User: How does the starting nanobody sit on this DUF4326 domain-containing protein from Sphingomonadaceae?
Target: MITGNRRASGPPETFGNRPRRLQRTRRRNAFTPAGAIYVGRPTLWSNPFAGRPHIGHARSVILYRAWLADDLTPRILAAAGFGMDEIRTLARWRRRLLKALPRIAGKNLQCWCPTTSSWCHADVLLALANGATAE
Nanobody: QVQLQESGGGLVQAGGSLRLSCAASGSIFRKDIMGWYRQAPGKQREFVAISSGGNTVYAGSVKGRFTISRDNAKNTVYLQMNSLEPEDTAVYYCNVFTVKGVYWGQGTQVTVSA

Folding the sequences together gives this model.
Amino acid sequence: MITGNRRASGPPETFGNRPRRLQRTRRRNAFTPAGAIYVGRPTLWSNPFAGRPHIGHARSVILYRAWLADDLTPRILAAAGFGMDEIRTLARWRRRLLKALPRIAGKNLQCWCPTTSSWCHADVLLALANGATAE
Amino acid sequence: QVQLQESGGGLVQAGGSLRLSCAASGSIFRKDIMGWYRQAPGKQREFVAISSGGNTVYAGSVKGRFTISRDNAKNTVYLQMNSLEPEDTAVYYCNVFTVKGVYWGQGTQVTVSA
Repeated sequence: MITGNRRASGPPETFGNRPRRLQRTRRRNAFTPAGAIYVGRPTLWSNPFAGRPHIGHARSVILYRAWLADDLTPRILAAAGFGMDEIRTLARWRRRLLKALPRIAGKNLQCWCPTTSSWCHADVLLALANGATAE
Repeated sequence: QVQLQESGGGLVQAGGSLRLSCAASGSIFRKDIMGWYRQAPGKQREFVAISSGGNTVYAGSVKGRFTISRDNAKNTVYLQMNSLEPEDTAVYYCNVFTVKGVYWGQGTQVTVSA
């Protein structure tokens, strides 16, 4: 049963097996449950803005969503200190990620963030790959 | 504020075709990702197709049969569904993924009879 992910608008909620975020832990070899996909580094799905100097975790997730929504123009990225090679790499990466979305659709996504964290790039991926109810 | 309205659903025999439309009111930008999802009774909602700046992505189960297209002047996204099969029966939803959030339509029923 998914209790925290149900919202009023959008399609009816008929089952409790919505794709959700799972936490990866070091407890035993960082196991990934069957049918789940790990979306942290160094995968295609990882957040290129995470762990950068002067970018906090929440802001990195905001940038990740803006990047996937195609809202981070080369001009904005250059002003933020990204070099041209990085900007081109981010553009190619976004295209590859979008083309690969079917591989994660319908699947639970695992990252290192606690499941209670308000900020995780996996939530952006879940919304993009599976759709989320409008808030 | 974005509002979405799907249309074009209905009853069709297997092998047939339908074209769904999703009209957006409010501010939609060409860069925003628009997509189609579907939910059959008793099943989880599944991804069908997205369109982003001229790039298109399809679920494997519909690739080659369905085509997403977009008319930015009309703020409308379309889903052309060909070679329909009974397993395509579902409520079809469009959405838009933006930097501010994800907005959904009300859905349109597609029923494919054998």

Expert: Every structure and outcome here is predicted, with nothing measured. Numbering runs sequentially along each chain. The binder's Phe97 rests against target Arg65, Ala69, Ala127 and Leu128, with Ile33 also on Leu128. Binder Lys31 forms a salt bridge with target Asp71, while framework Tyr37 and Arg45 hydrogen-bond to the target backbone around Leu128 to Gly131.

User: What is the verdict on the opening round, I50T with N95G: help, hindrance or neither?

Expert: A large predicted hindrance, leaving no reliable pose. Binder Ile50 only grazes target Leu98 and Leu101, and binder Asn95 grazes Gly131, so contacts hardly explain it.

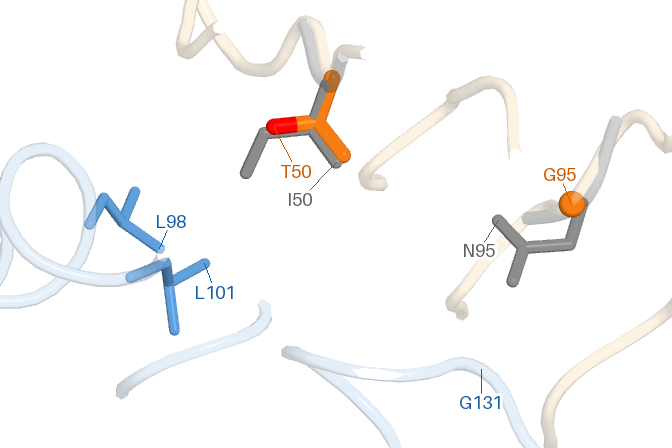
I50T and N95G overlaid on the earlier pose, with old side chains gray, new ones orange, and target Leu98, Leu101 and Gly131 blue. Only one of the repeated predictions is pictured each time, with dashes for its possible hydrogen bonds; some don't hold up in repeat predictions, and the text doesn't count them.

User: If we swap in I50S, V99H and V102F, does the binder hold differently?

Expert: It is predicted to lose hold badly, with no dependable placement. In CDR3, Val99 lies against target Asp71 and Val102 brushes Ala127. Rings might crowd those spots, but no swap is isolated.

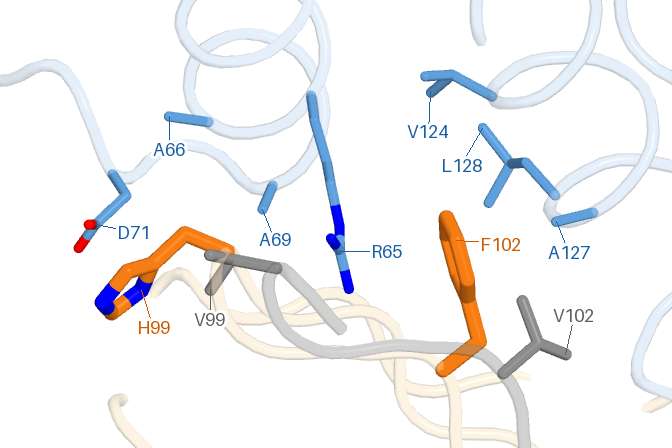
V102F and V99H with target Arg65, Asp71 and Ala127.

User: Does V57D with V102I enhance binding?

Expert: No, predicted binding falls sharply and the pose becomes uncertain. Binder Val57 sits on target Leu98, Lys99 and Pro102, a largely greasy surface that may reject a carboxylate, though V102I could contribute.

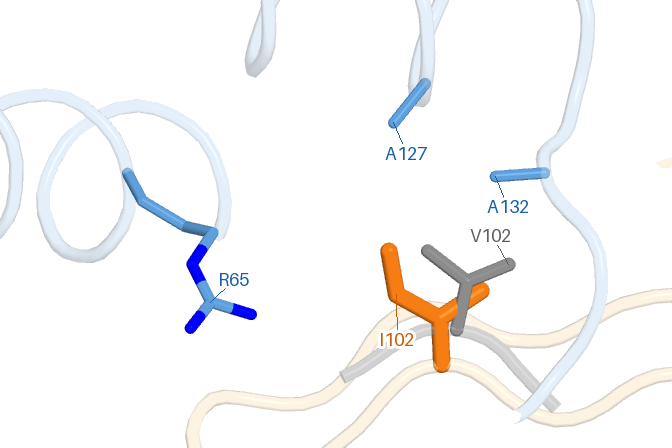
V102I overlaid on the earlier pose, with target Arg65, Ala127 and Ala132.

User: Is I33V with F97Y neutral?

Expert: No, it is modelled as very detrimental, with no convincing pose. Both original residues touch target Leu128. Shortening one and adding a hydroxyl to the other may spoil that shared packing.

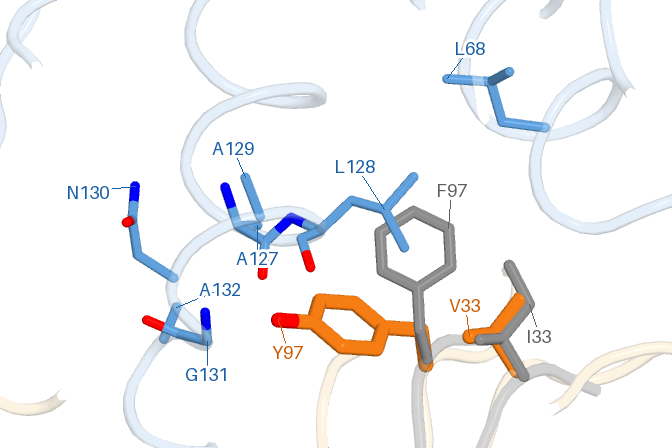
F97Y and I33V overlaid on the earlier pose, with target Leu68, Ala127 and Leu128.

User: Do I33L, K100R and V102L help or hinder?

Expert: Neither, really, by prediction. Binder Leu33 keeps target Leu128 and adds Leu98, Leu102 settles on Ala127 and Gly131, and Arg100 skims Arg65. However, binder Gln44 loses its hydrogen bond to the target's Asn17 backbone. The starting design remains the incumbent.

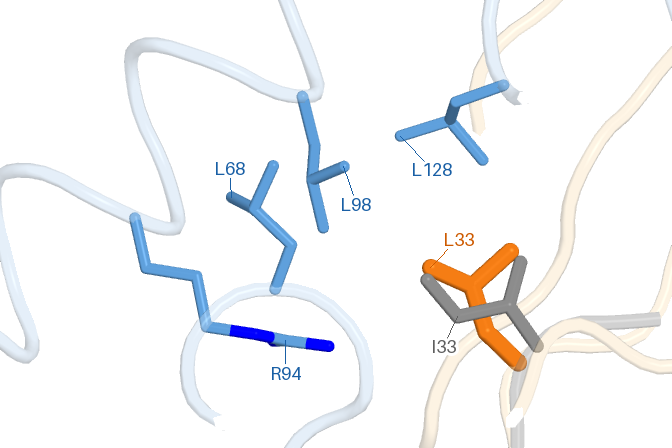
I33L with target Leu68, Arg94, Leu98 and Leu128.

User: Does I33E alone change the hold?

Expert: Yes, the predicted hold is far weaker, with no trustworthy pose. Burying a charge against target Leu128 is probably costly, which fits the tolerance for leucine here.

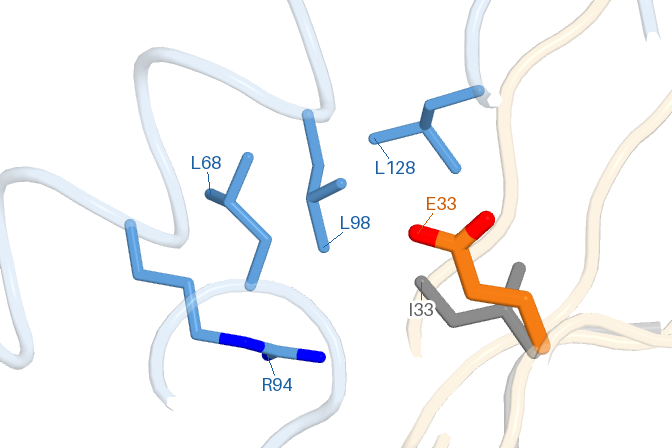
I33E overlaid on the earlier pose, with target Leu68, Leu98 and Leu128.

User: Does V99E with V102Y improve binding?

Expert: No, computed binding drops steeply and no clear pose emerges. Binder Glu99 might repel target Asp71, or tyrosine might be too bulky near Ala127.

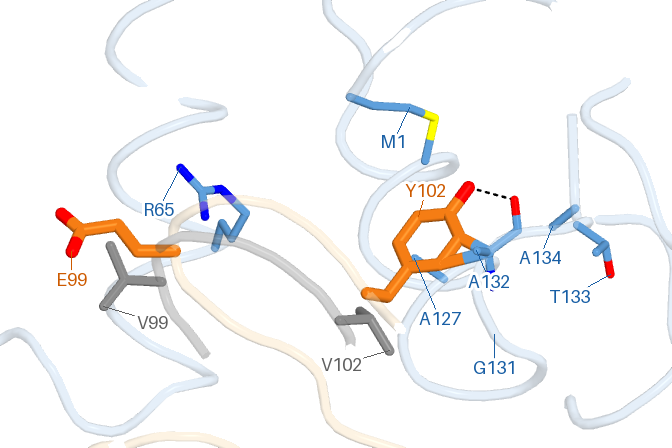
V102Y and V99E with target Arg65, Ala127 and Thr133.

User: Is F97L with V99G a neutral change?

Expert: No, it is predicted to be highly damaging, and the placement is unresolved. The binder gives up its ring against target Leu128 and its side chain against Asp71. Either loss could be responsible.

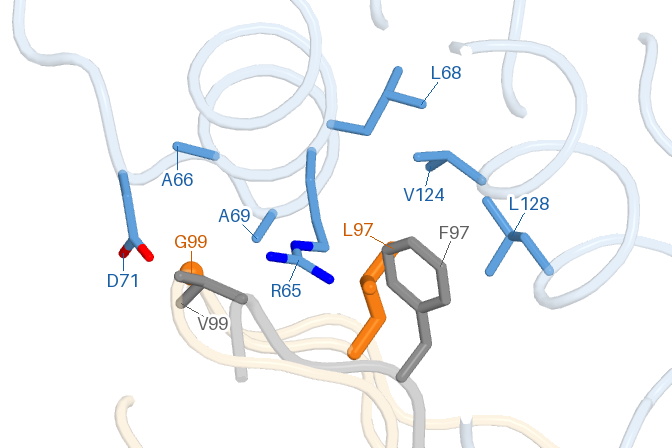
F97L and V99G with target Arg65, Asp71 and Leu128.

User: What is the verdict on N55A, F97L and G101K?

Expert: A major hindrance in the models, again without a credible pose. Binder Asn55 and Gly101 only brush target Arg95 and Arg65, respectively. Suspicion falls on the recurring F97L, although lysine near Arg65 could also hurt.

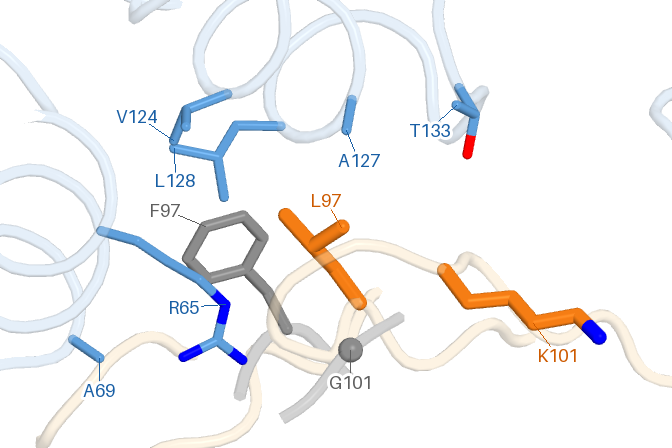
F97L and G101K with target Arg65, Val124 and Leu128.

User: With G53S and V99G, does it hold any differently?

Expert: Yes, it is predicted to hold better, and this becomes the incumbent. In CDR2, Ser53 hydrogen-bonds to target Asp70, where glycine has no lasting contact. Binder Gly99 replaces valine's packing with a backbone hydrogen bond to Asp71, although binder Asp32 now sits near that like charge. The swaps share the credit, and glycine's acceptability here further implicates F97L earlier.

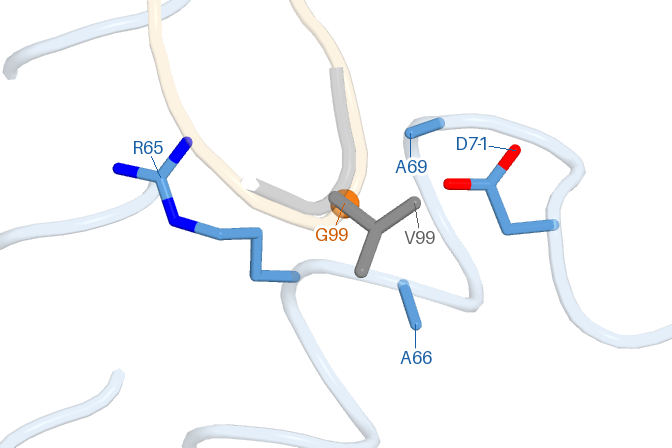
V99G with target Arg65, Ala69 and Asp71.

User: Does adding F29A and F97W enhance binding?

Expert: No, it reduces predicted binding, so both are dropped. Binder position 29 makes no stable contact either way. Trp97 gains target Ala127 but loses Leu68 and Ala69, and the Gly99 bond to Asp71 disappears. The larger ring may fit less well.

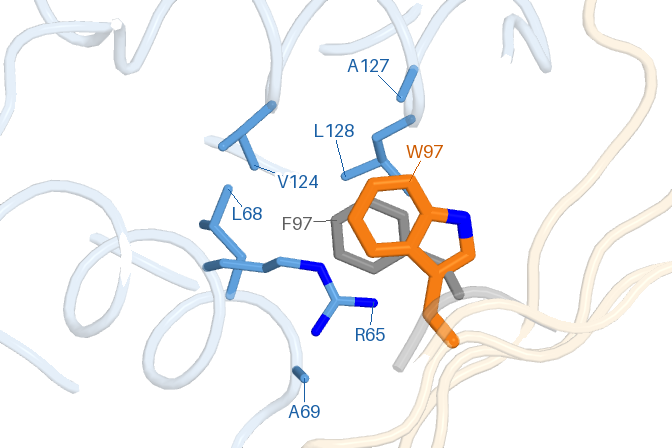
F97W with target Leu68, Ala69, Ala127 and Leu128.

User: Is G54T neutral?

Expert: No, it is computed to be beneficial and joins the incumbent. Where glycine makes no lasting contact, binder Thr54 hydrogen-bonds to target Arg94 and leans on Arg95. Binder Ser53 takes over Ser52's bond to Arg94, and Asn55 bonds to the Arg95 backbone. Threonine's hydroxyl and methyl seem suited to arginine's polar tip and greasy stem.

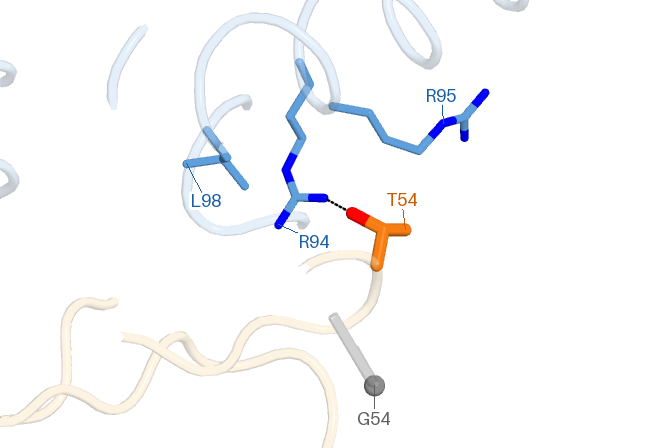
G54T with target Arg94, Arg95 and Leu98, the old binder overlaid on the new pose.

User: Is N55G a help or a hindrance?

Expert: Neither, in the prediction, so the incumbent stays. Glycine gives up asparagine's contacts with target Arg95 and Leu98, and Thr54 loses its bond to Arg94. Binder Val57 regains target Lys99, perhaps compensating.

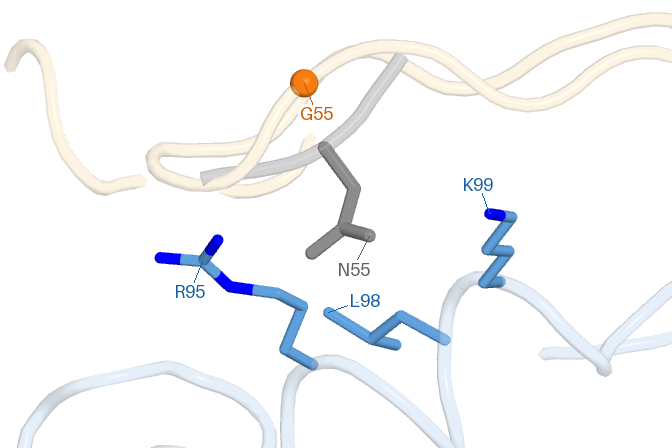
N55G with target Arg95, Leu98 and Lys99.

User: If we swap in F29P, R30S and D32S, does the hold change?

Expert: Yes, the modelled hold improves, and the incumbent takes all three. In CDR1, Pro29 grazes target Asp71, position 30 stays out of steady contact, and Ser32 brushes Ala69. Binder Ile33 and Ser53 gain packing on Ala69 and Asp70, respectively. Removing Asp32's repulsion with Asp71 is a plausible cause, though it is not tested alone.

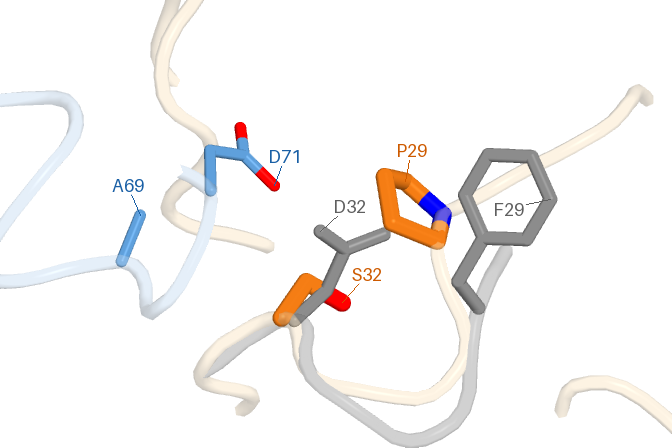
D32S and F29P with target Ala69 and Asp71.

User: Does N55G enhance binding on this new background?

Expert: No, predicted binding is about the same, and Asn55 stays. Here it only skims target Arg95, Leu98 and Lys99, so glycine has little to lose. Thr54's bond to Arg94 goes again, while binder Gln44 and Phe47 pick up target Pro19 and Leu101.

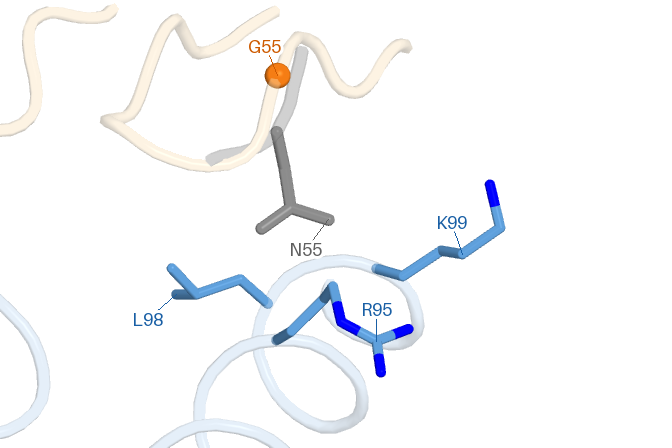
N55G with target Arg95, Leu98 and Lys99.

User: Which design is best overall?

Expert: The one carrying F29P, R30S, D32S, G53S, G54T and V99G. It is predicted to bind far better than the start, with a confidently modelled interface.
Final sequence: QVQLQESGGGLVQAGGSLRLSCAASGSIPSKSIMGWYRQAPGKQREFVAISSSTNTVYAGSVKGRFTISRDNAKNTVYLQMNSLEPEDTAVYYCNVFTGKGVYWGQGTQVTVSA

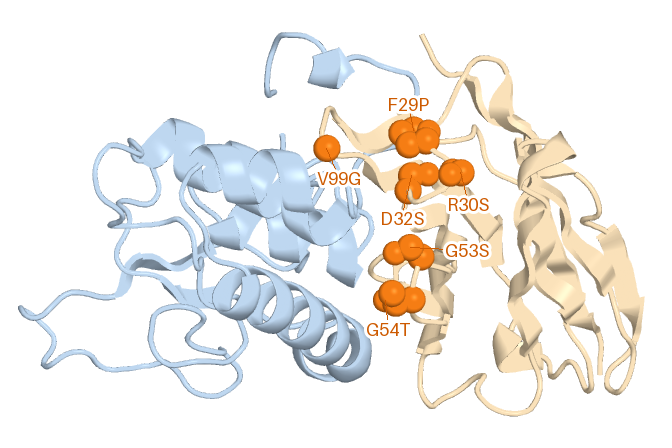
The whole final complex, target pale blue and binder pale orange, with side chains that differ from the start as orange spheres.

User: What does this target want from a binder?

Expert: The predictions favor hydrophobic packing ringed by small polar contacts. Binder Phe97 covers target Leu68, Ala69, Val124 and Leu128, with Ile33 alongside, where leucine also seems tolerated. Binder Ser53 and Thr54 offer hydroxyls to target Asp70 and Arg94, and Gly99 presents its backbone to Asp71. Framework Tyr37 and Arg45 hold the target backbone at Leu128 and Gly131, while binder Asn55 appears dispensable.

They disfavor glutamate at binder position 33 most clearly. On evidence from combined swaps, they also argue against replacing Phe97 or Ile50, putting an acid at 32, 57 or 99, or placing an aromatic ring at 102.